Side-chain changes in a nanobody against a SWIM-type protein

The target was a SWIM-type domain-containing protein from Thermogladius, and the sequence used may be just one domain of it.

Target sequence: MSTAGYCSARDSIRKVLEVSKTVGVVDEQALRRFVKVNVQGADLNTWVYMGPSGDYVIVPGVFCSCSDFTIRVVGRREKCYCKHLVEQVLSEKRGLYRVVDLGSFDEYVKILNEVFTQNLTSTLRKKLYTR

Starting nanobody: QVQLQESGGGLVQPGGSLRLSCAASGDGFIIILMGWYRQAPGHQRELVAVKFLGGGTAYTESVKGRFTISRDNARKMVYLQMNSLKPEDTAVYYCNAYVLRLRRGRLYLYEYWGQGTQVTVSS

In silico complex, binder last:
């Protein structure tokens, strides 16, 4: 993702990594809300934050579908990252995330559509809660 | 409003190589996924390769190790390097993209397809 004004994707990655190294107190409950999503064993560099206010798609260091990122980073170009991008890095470093391996690419696209249209992916939540 | 333009198809001998290109035209959108599907006569369209924003990839099993997908996010391009081509790779190859656009403070997801480019591998 390229921004013509305030931050490029490279700048976003750099700032997220810098902030993640200096974060002192972190809500570890929030770090447990991250899910890494693979498809038939392939790593698509796709994560989902499953939070109390909604579910967000995350591309590490680059993109989050939350309203803060959408409005202030993408729309208004006021900043380079949201808190969820920093939390994703910390969740990954501390091993606090879960992994889901989807059976098909169709299912992966369905999850993305649910997040973007409903701010909630019942498909992914169902997989995590039903074995 | 987003258009996908494919190029690079053609006729090659088995063992040969081709490089497909796909350009997405326009501004004001984020391409979250770009990739390639293919369809041979009498078959359903199938995924070949996809590249997610930020570097994730997936390939159908029959092309792993032979095909490489890459992306130039700045130019909104996706490429498919096809090496060691086989007759069974003969198909129309379609560029596919999932695109986010900001409208009235909200992101909307749209799917776009190219017109297809023929790849023929003949002995």
């Amino acid at each position: 993702m390229s921004t013509a004004g305030y931050c490029s994707a490279r700048d976003s990655i750099r700032k997220v990594l810098e902030v993640s190294k200096t974060v002192g107190v972190v809500d570890e409950q929030a770090l447990r809300r991250f899910v890494k999503v693979n498809v038939q064993g392939a790593d698509l560099n796709t994560w989902v934050y499953m939070g109390p206010s909604g579910d967000y798609v995350i591309v590490p260091g680059v993109f989050c579908s939350c309203s803060d990122f959408t409005i202030r980073v993408v729309g208004r170009r006021e900043k380079c990252y949201c808190k969820h991008l920093v939390e994703q890095v910390l969740s990954e470093k501390r091993g606090l995330y879960r992994v889901v391996d989807l059976g098909s690419f169709d299912e992966y696209v369905k999850i993305l559509n649910e997040v973007f249209t409903q701010n909630l992916t019942s498909t992914l939540r169902k997989k995590l809660y039903t074995r | 409003q987003v258009q996908l333009q494919e190029s690079g198809g053609g006729l090659v001998q088995p063992g040969g190589s081709l490089r497909l290109s796909c350009a997405a035209s326009g501004d004001g959108f984020i391409i979250i996924l770009m990739g390639w599907y293919r369809q041979a006569p009498g078959h359903q369209r199938e995924l070949v390769a996809v590249k997610f924003l930020g570097g994730g990839t997936a390939y159908t099993e029959s092309v792993k190790g032979r095909f490489t997908i890459s992306r130039d996010n700045a130019r909104k391009m996706v490429y498919l390097q096809m090496n060691s081509l086989k007759p069974e790779d003969t198909a129309v190859y379609y560029c596919n993209a999932y695109v986010l656009r900001l409208r009235r403070g909200r992101l909307y997801l749209y799917e776009y397809w190219g017109q297809g480019t023929q790849v023929t591998v003949s002995s």

The site was a largely hydrophobic surface, built from helical residues such as V74, F105, Y108, V109 and F116, strand residues including V59 and F63, and the loop around L44. Numbering runs sequentially along each chain, without an antibody scheme. All structures and binding effects here are computed estimates that experiments would have to confirm. Each candidate was made from, and compared with, the best design up to that point, called the parent.

The first candidate, Y98Q in CDR3, was a poorer predicted binder. The tyrosine had packed against target V109, and with glutamine no reliable binding pose emerged. A smaller, polar side chain probably offered too little surface to cover the valine.

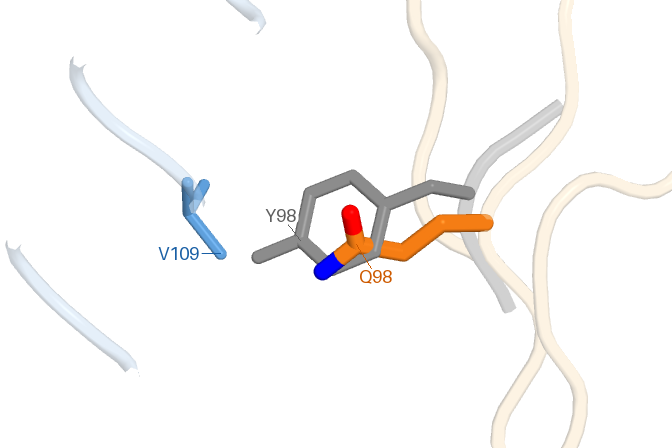
Y98Q beside target V109, with the old side chain in gray, the new one in orange and target residues in blue. The close-ups each come from a single predicted structure, whose polar contacts are dashed; the discussion ignores those that don't recur across predictions.

F52W + T57E + L100F was computed to be unfavorable. In the parent, F52 of CDR2 lay against target L44, N45, T46, V59 and Y108, T57 grazed the A42 to L44 loop, and L100 of CDR3 met target F63 and F116. The candidate could not be placed with confidence. Larger rings may have crowded the interface, but no single substitution could be blamed.

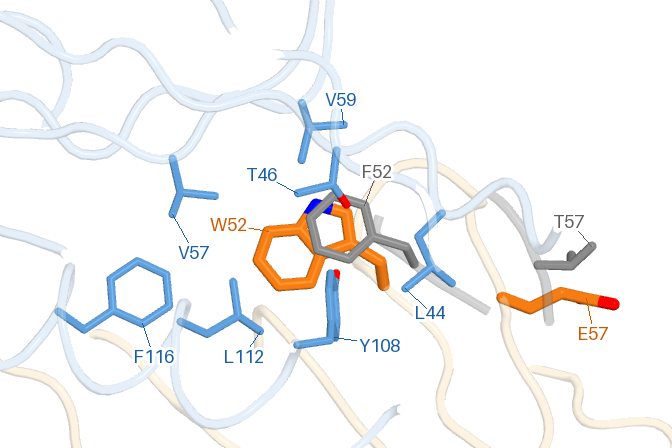
F52W and T57E, with target residues including L44, T46, V59 and Y108.

G54A in CDR2 was predicted to weaken binding. The glycine's backbone had formed a hydrogen bond with target N45, and the alanine version had no dependable pose. Glycine permits close approaches and backbone angles that alanine does not, so even a methyl group may have disturbed this loop.

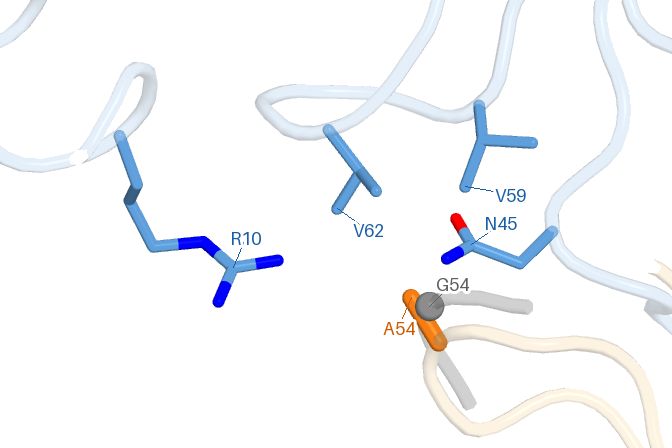
G54A near target R10, N45, V59 and V62.

With V50L + L100Y + G105Y, the modelled interaction got weaker. V50 of CDR2 had rested on target F105, L100 on target F63 and F116, and the nanobody's G105 had only skimmed target T70 and I71. Every substitution added bulk, but with the pose left uncertain, their separate effects were unknown.

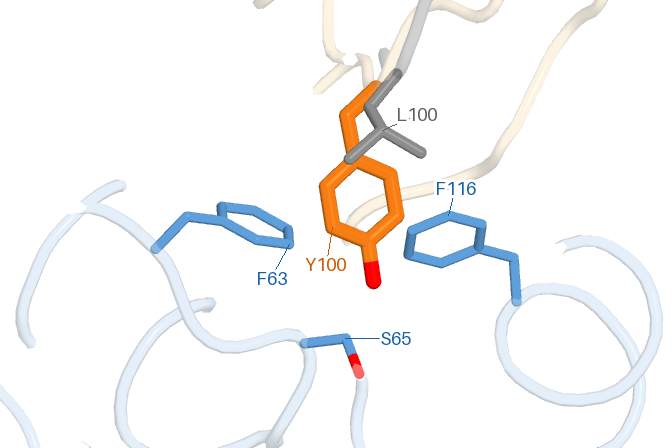
L100Y with target F63, S65 and F116.

L33F + F52Y + L109I was inferior by the score. These positions had supplied nonpolar contacts: L33 of CDR1 with target F105 and Y108, F52 with the patch around target L44, and L109 of CDR3 with target N113 and F116. The replacements were chemically similar yet gave no trustworthy pose, suggesting that shape mattered at one or more of them.

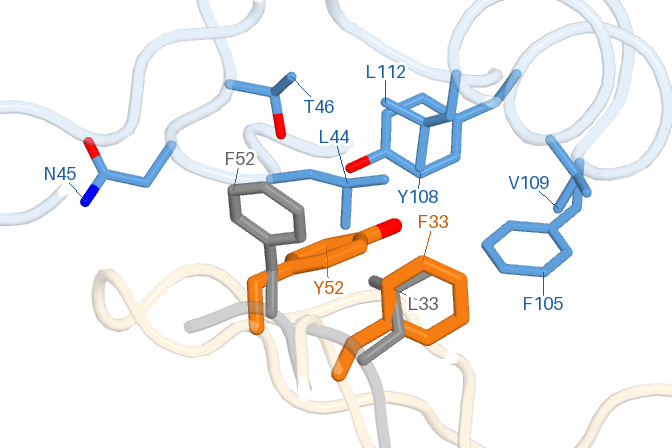
F52Y and L33F, laid onto the parent's pose, near target L44, F105, Y108 and V109.

I32F in CDR1 was predicted to strengthen binding. Isoleucine had only brushed target F63 and F116, whereas phenylalanine settled against target V57, V59, F63 and L112. The longer, flat side chain apparently filled a hydrophobic hollow. The nanobody's F52 also exchanged its contacts with target T46 and V59 for one with F105. This candidate became the parent.

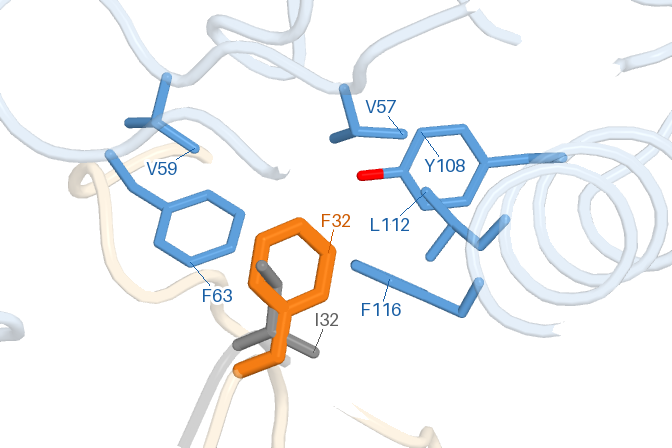
I32F among target V57, V59, F63, Y108, L112 and F116.

I30F + L33F + V50S was a much poorer predicted binder. I30 of CDR1 had contacted target A4 and V74, while L33 and V50 both leaned on target F105. No convincing pose remained. Serine removed nonpolar surface and the phenylalanines demanded more room, and either could have contributed.

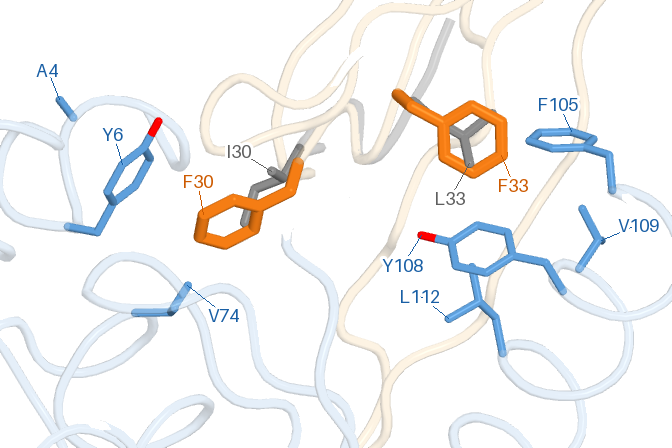
L33F and I30F, with target residues including A4, V74, F105 and Y108.

A58Y + Y98R + R106K was computed to be strongly favorable. In CDR2, A58 had scarcely reached target L44, but tyrosine packed against target V39 and F105 and hydrogen-bonded to Q40. R98 kept the contact with target V109, plausibly through the long nonpolar stem that glutamine cannot match. K106 in CDR3 gave up the arginine's hydrogen bond to the target F116 backbone and made only glancing contacts. Elsewhere, L33 gained target Y108 and L107 gained target F116. Y58 was the likeliest contributor, although none of the substitutions was tested alone, and all three were carried forward.

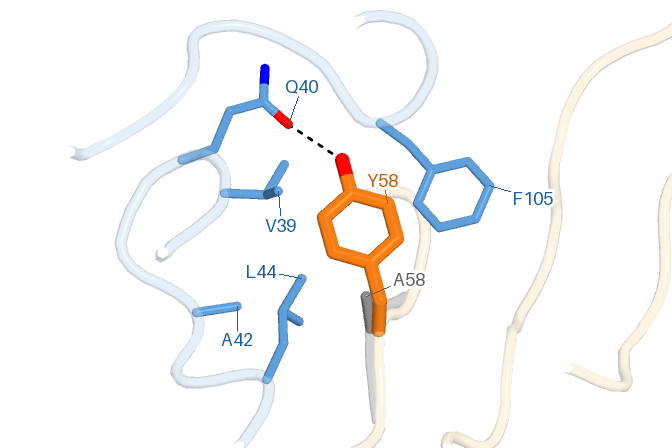
A58Y with target V39, Q40, A42, L44 and F105.

V50I + F52W + L102T was predicted to weaken binding greatly. V50 and F52 had shared target F105, with F52 also touching L44 and Y108, while L102 of CDR3 lay lightly near target T70 and G75. The candidate had no reliable pose. Enlarging two residues around the same target ring may have caused crowding, though the threonine's part could not be separated out.

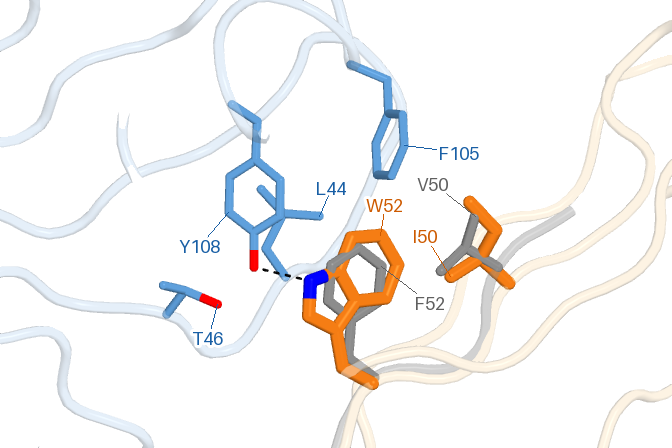
F52W and V50I near target L44, T46, F105 and Y108.

R101Q in CDR3 left the modelled interaction essentially unchanged. Neither side chain made lasting contact with the target, which probably explains why removing the positive charge mattered so little. The parent was kept.

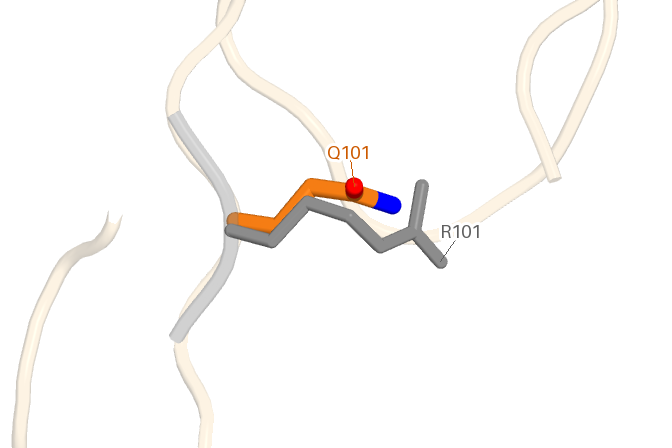
R101Q, with no target residue close enough to be drawn.

G55D in CDR2 was computed to be about neutral and was not adopted. Neither glycine nor aspartate engaged the target steadily, and a new contact between Y58 and target A42 brought no clear benefit. Unlike neighboring G54, this glycine could be replaced without evident cost.

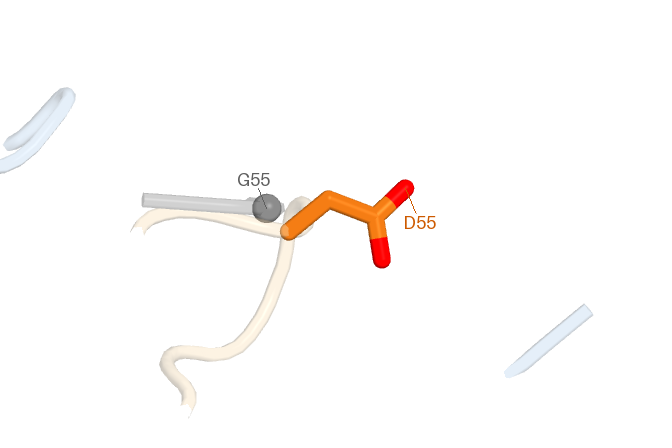
G55D, with no target residue near enough to be shown.

L102W was inferior by the score. Tryptophan turned the leucine's faint contacts into packing against target T70, I71 and G75, but L107 lost its contact with target F116. The large ring may have shifted CDR3, so that gains at the edge came at the expense of the hydrophobic center.

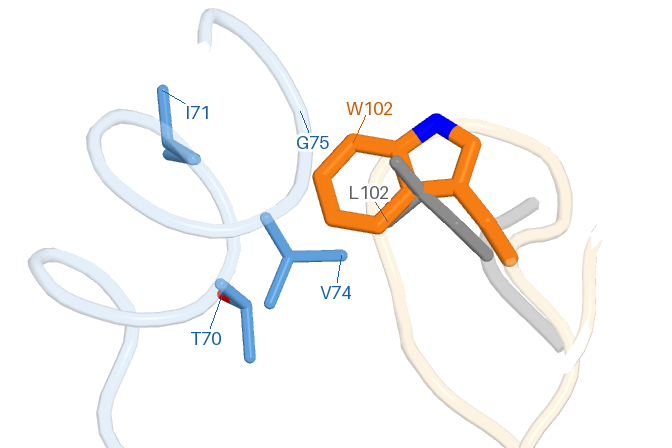
L102W beside target T70, I71, V74 and G75.

With I30V, the modelled interaction got much weaker. Valine, one carbon shorter, no longer held the contacts with target A4 and V74. L33 also lost target Y108, and L107 lost target F116. Isoleucine's reach seemed to help seat the wider interface.

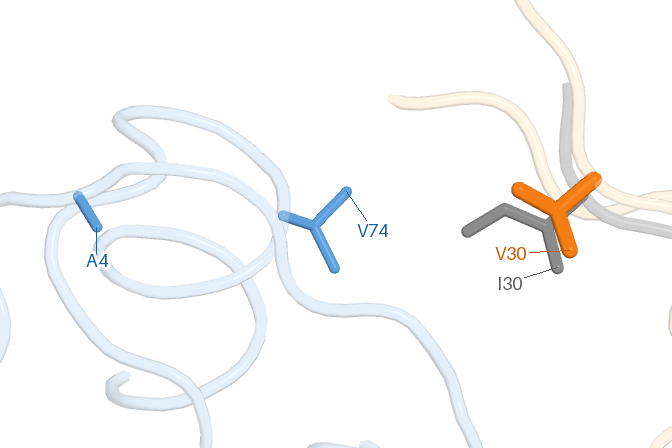
I30V with target A4 and V74.

V50Y was computed to be unfavorable. Tyrosine still packed on target F105, as valine had, but L33 lost its contact with target Y108. The ring found no new partner and may have nudged its neighbors out of place.

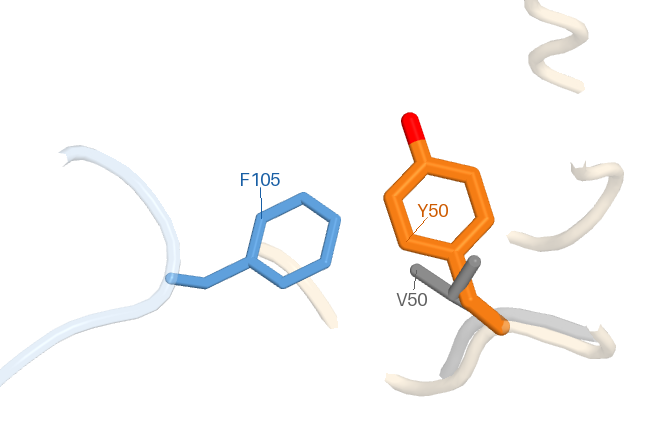
V50Y beside target F105.

F32V was a far poorer predicted binder. Valine retained none of the ring's steady contacts with target V57, V59, F63 and L112. F52 moved toward target V59 and off L44 and F105, while L33 lost target Y108. Like the original isoleucine, valine appeared too short to fill the hollow.

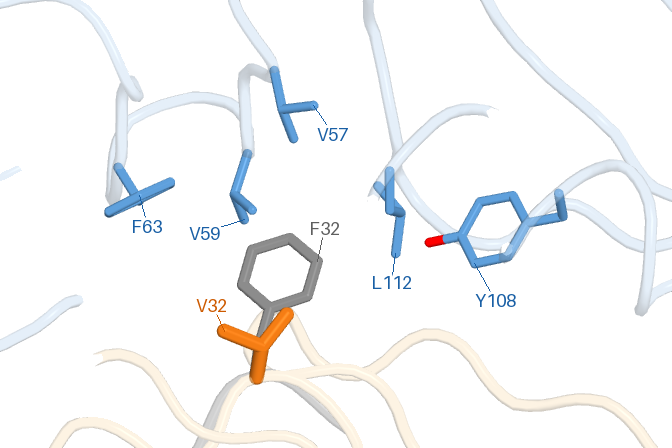
F32V among target V57, V59, F63, Y108 and L112.

F32R + F52Y + L53Y was predicted to weaken binding sharply, and the nanobody adopted a different pose. R32 had no stable target contact, and Y52 lay on target S67, T70 and I71, away from the phenylalanine's partners. In CDR2, Y53 kept the leucine's contact with target F63 and added S65 and F116. A charge facing the hydrophobic hollow was a plausible cause, though it was not tested alone.

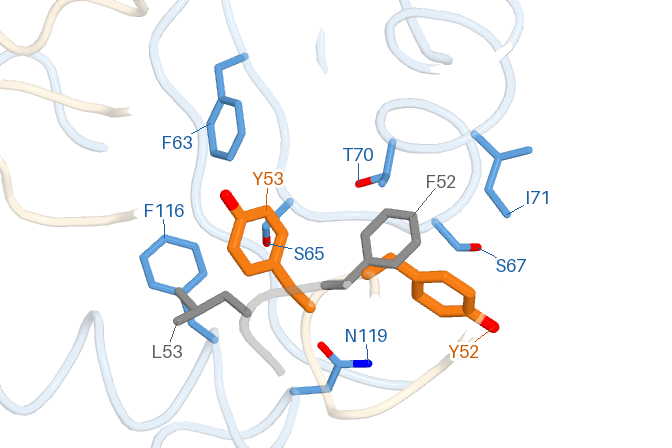
F52Y and L53Y, with the parent laid onto the new pose, near target F63, S65, S67, T70, I71 and F116.

F52L was superior by the score and became the parent. Leucine kept the contacts with target L44 and Y108 but dropped the one with F105, and L33 lost target Y108. These losses do not explain the gain. Possibly a smaller, more flexible side chain fitted more easily once F32 and Y58 were present.

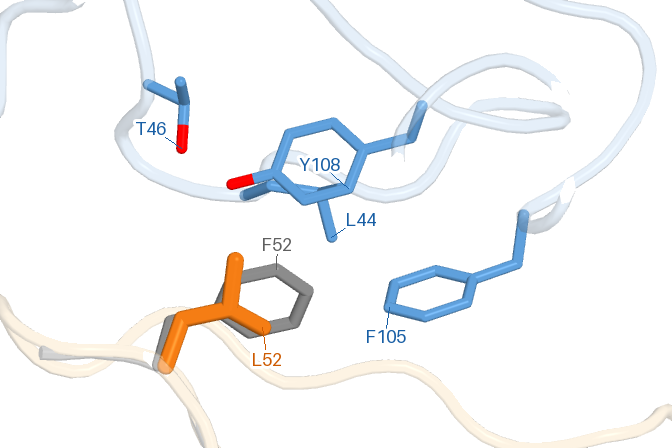
F52L with target L44, T46, F105 and Y108.

That candidate was the best overall, carrying I32F + F52L + A58Y + Y98R + R106K. It was a far better predicted binder than the starting nanobody, and its interface was modelled with confidence.

Final nanobody: QVQLQESGGGLVQPGGSLRLSCAASGDGFIIFLMGWYRQAPGHQRELVAVKLLGGGTYYTESVKGRFTISRDNARKMVYLQMNSLKPEDTAVYYCNARVLRLRRGKLYLYEYWGQGTQVTVSS

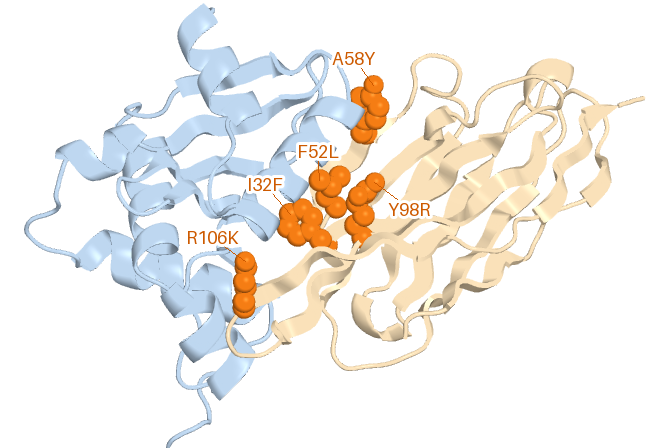
The final complex, with the target in pale blue, the nanobody in pale orange and the side chains that differ from the start as orange spheres.

For this target, the predictions favor closely fitted hydrophobic side chains. The nanobody does best with an aromatic ring at 32 to fill the hollow at target V57, V59, F63 and L112, isoleucine at 30 to reach target V74, and leucine at 52 against target L44 and Y108. L33, framework L47 and V50 cover target F105, while L53, L100, L107 and L109 spread across the patch around target F63 and F116. The favored polar contacts are the G54 backbone with target N45 and Y58 with target Q40. Y58 and a long side chain at 98, over target V109, belong to the best combination, though their separate contributions remain unmeasured.

The predictions argue against shorter side chains at 30 or 32, alanine at 54, glutamine at 98, and large rings at 50 or 102. Tryptophan or tyrosine at 52 and arginine at 32 also merit caution, although they appeared only in combinations. Positions 55 and 101, which lacked steady target contact, tolerated the changes in charge that were tried.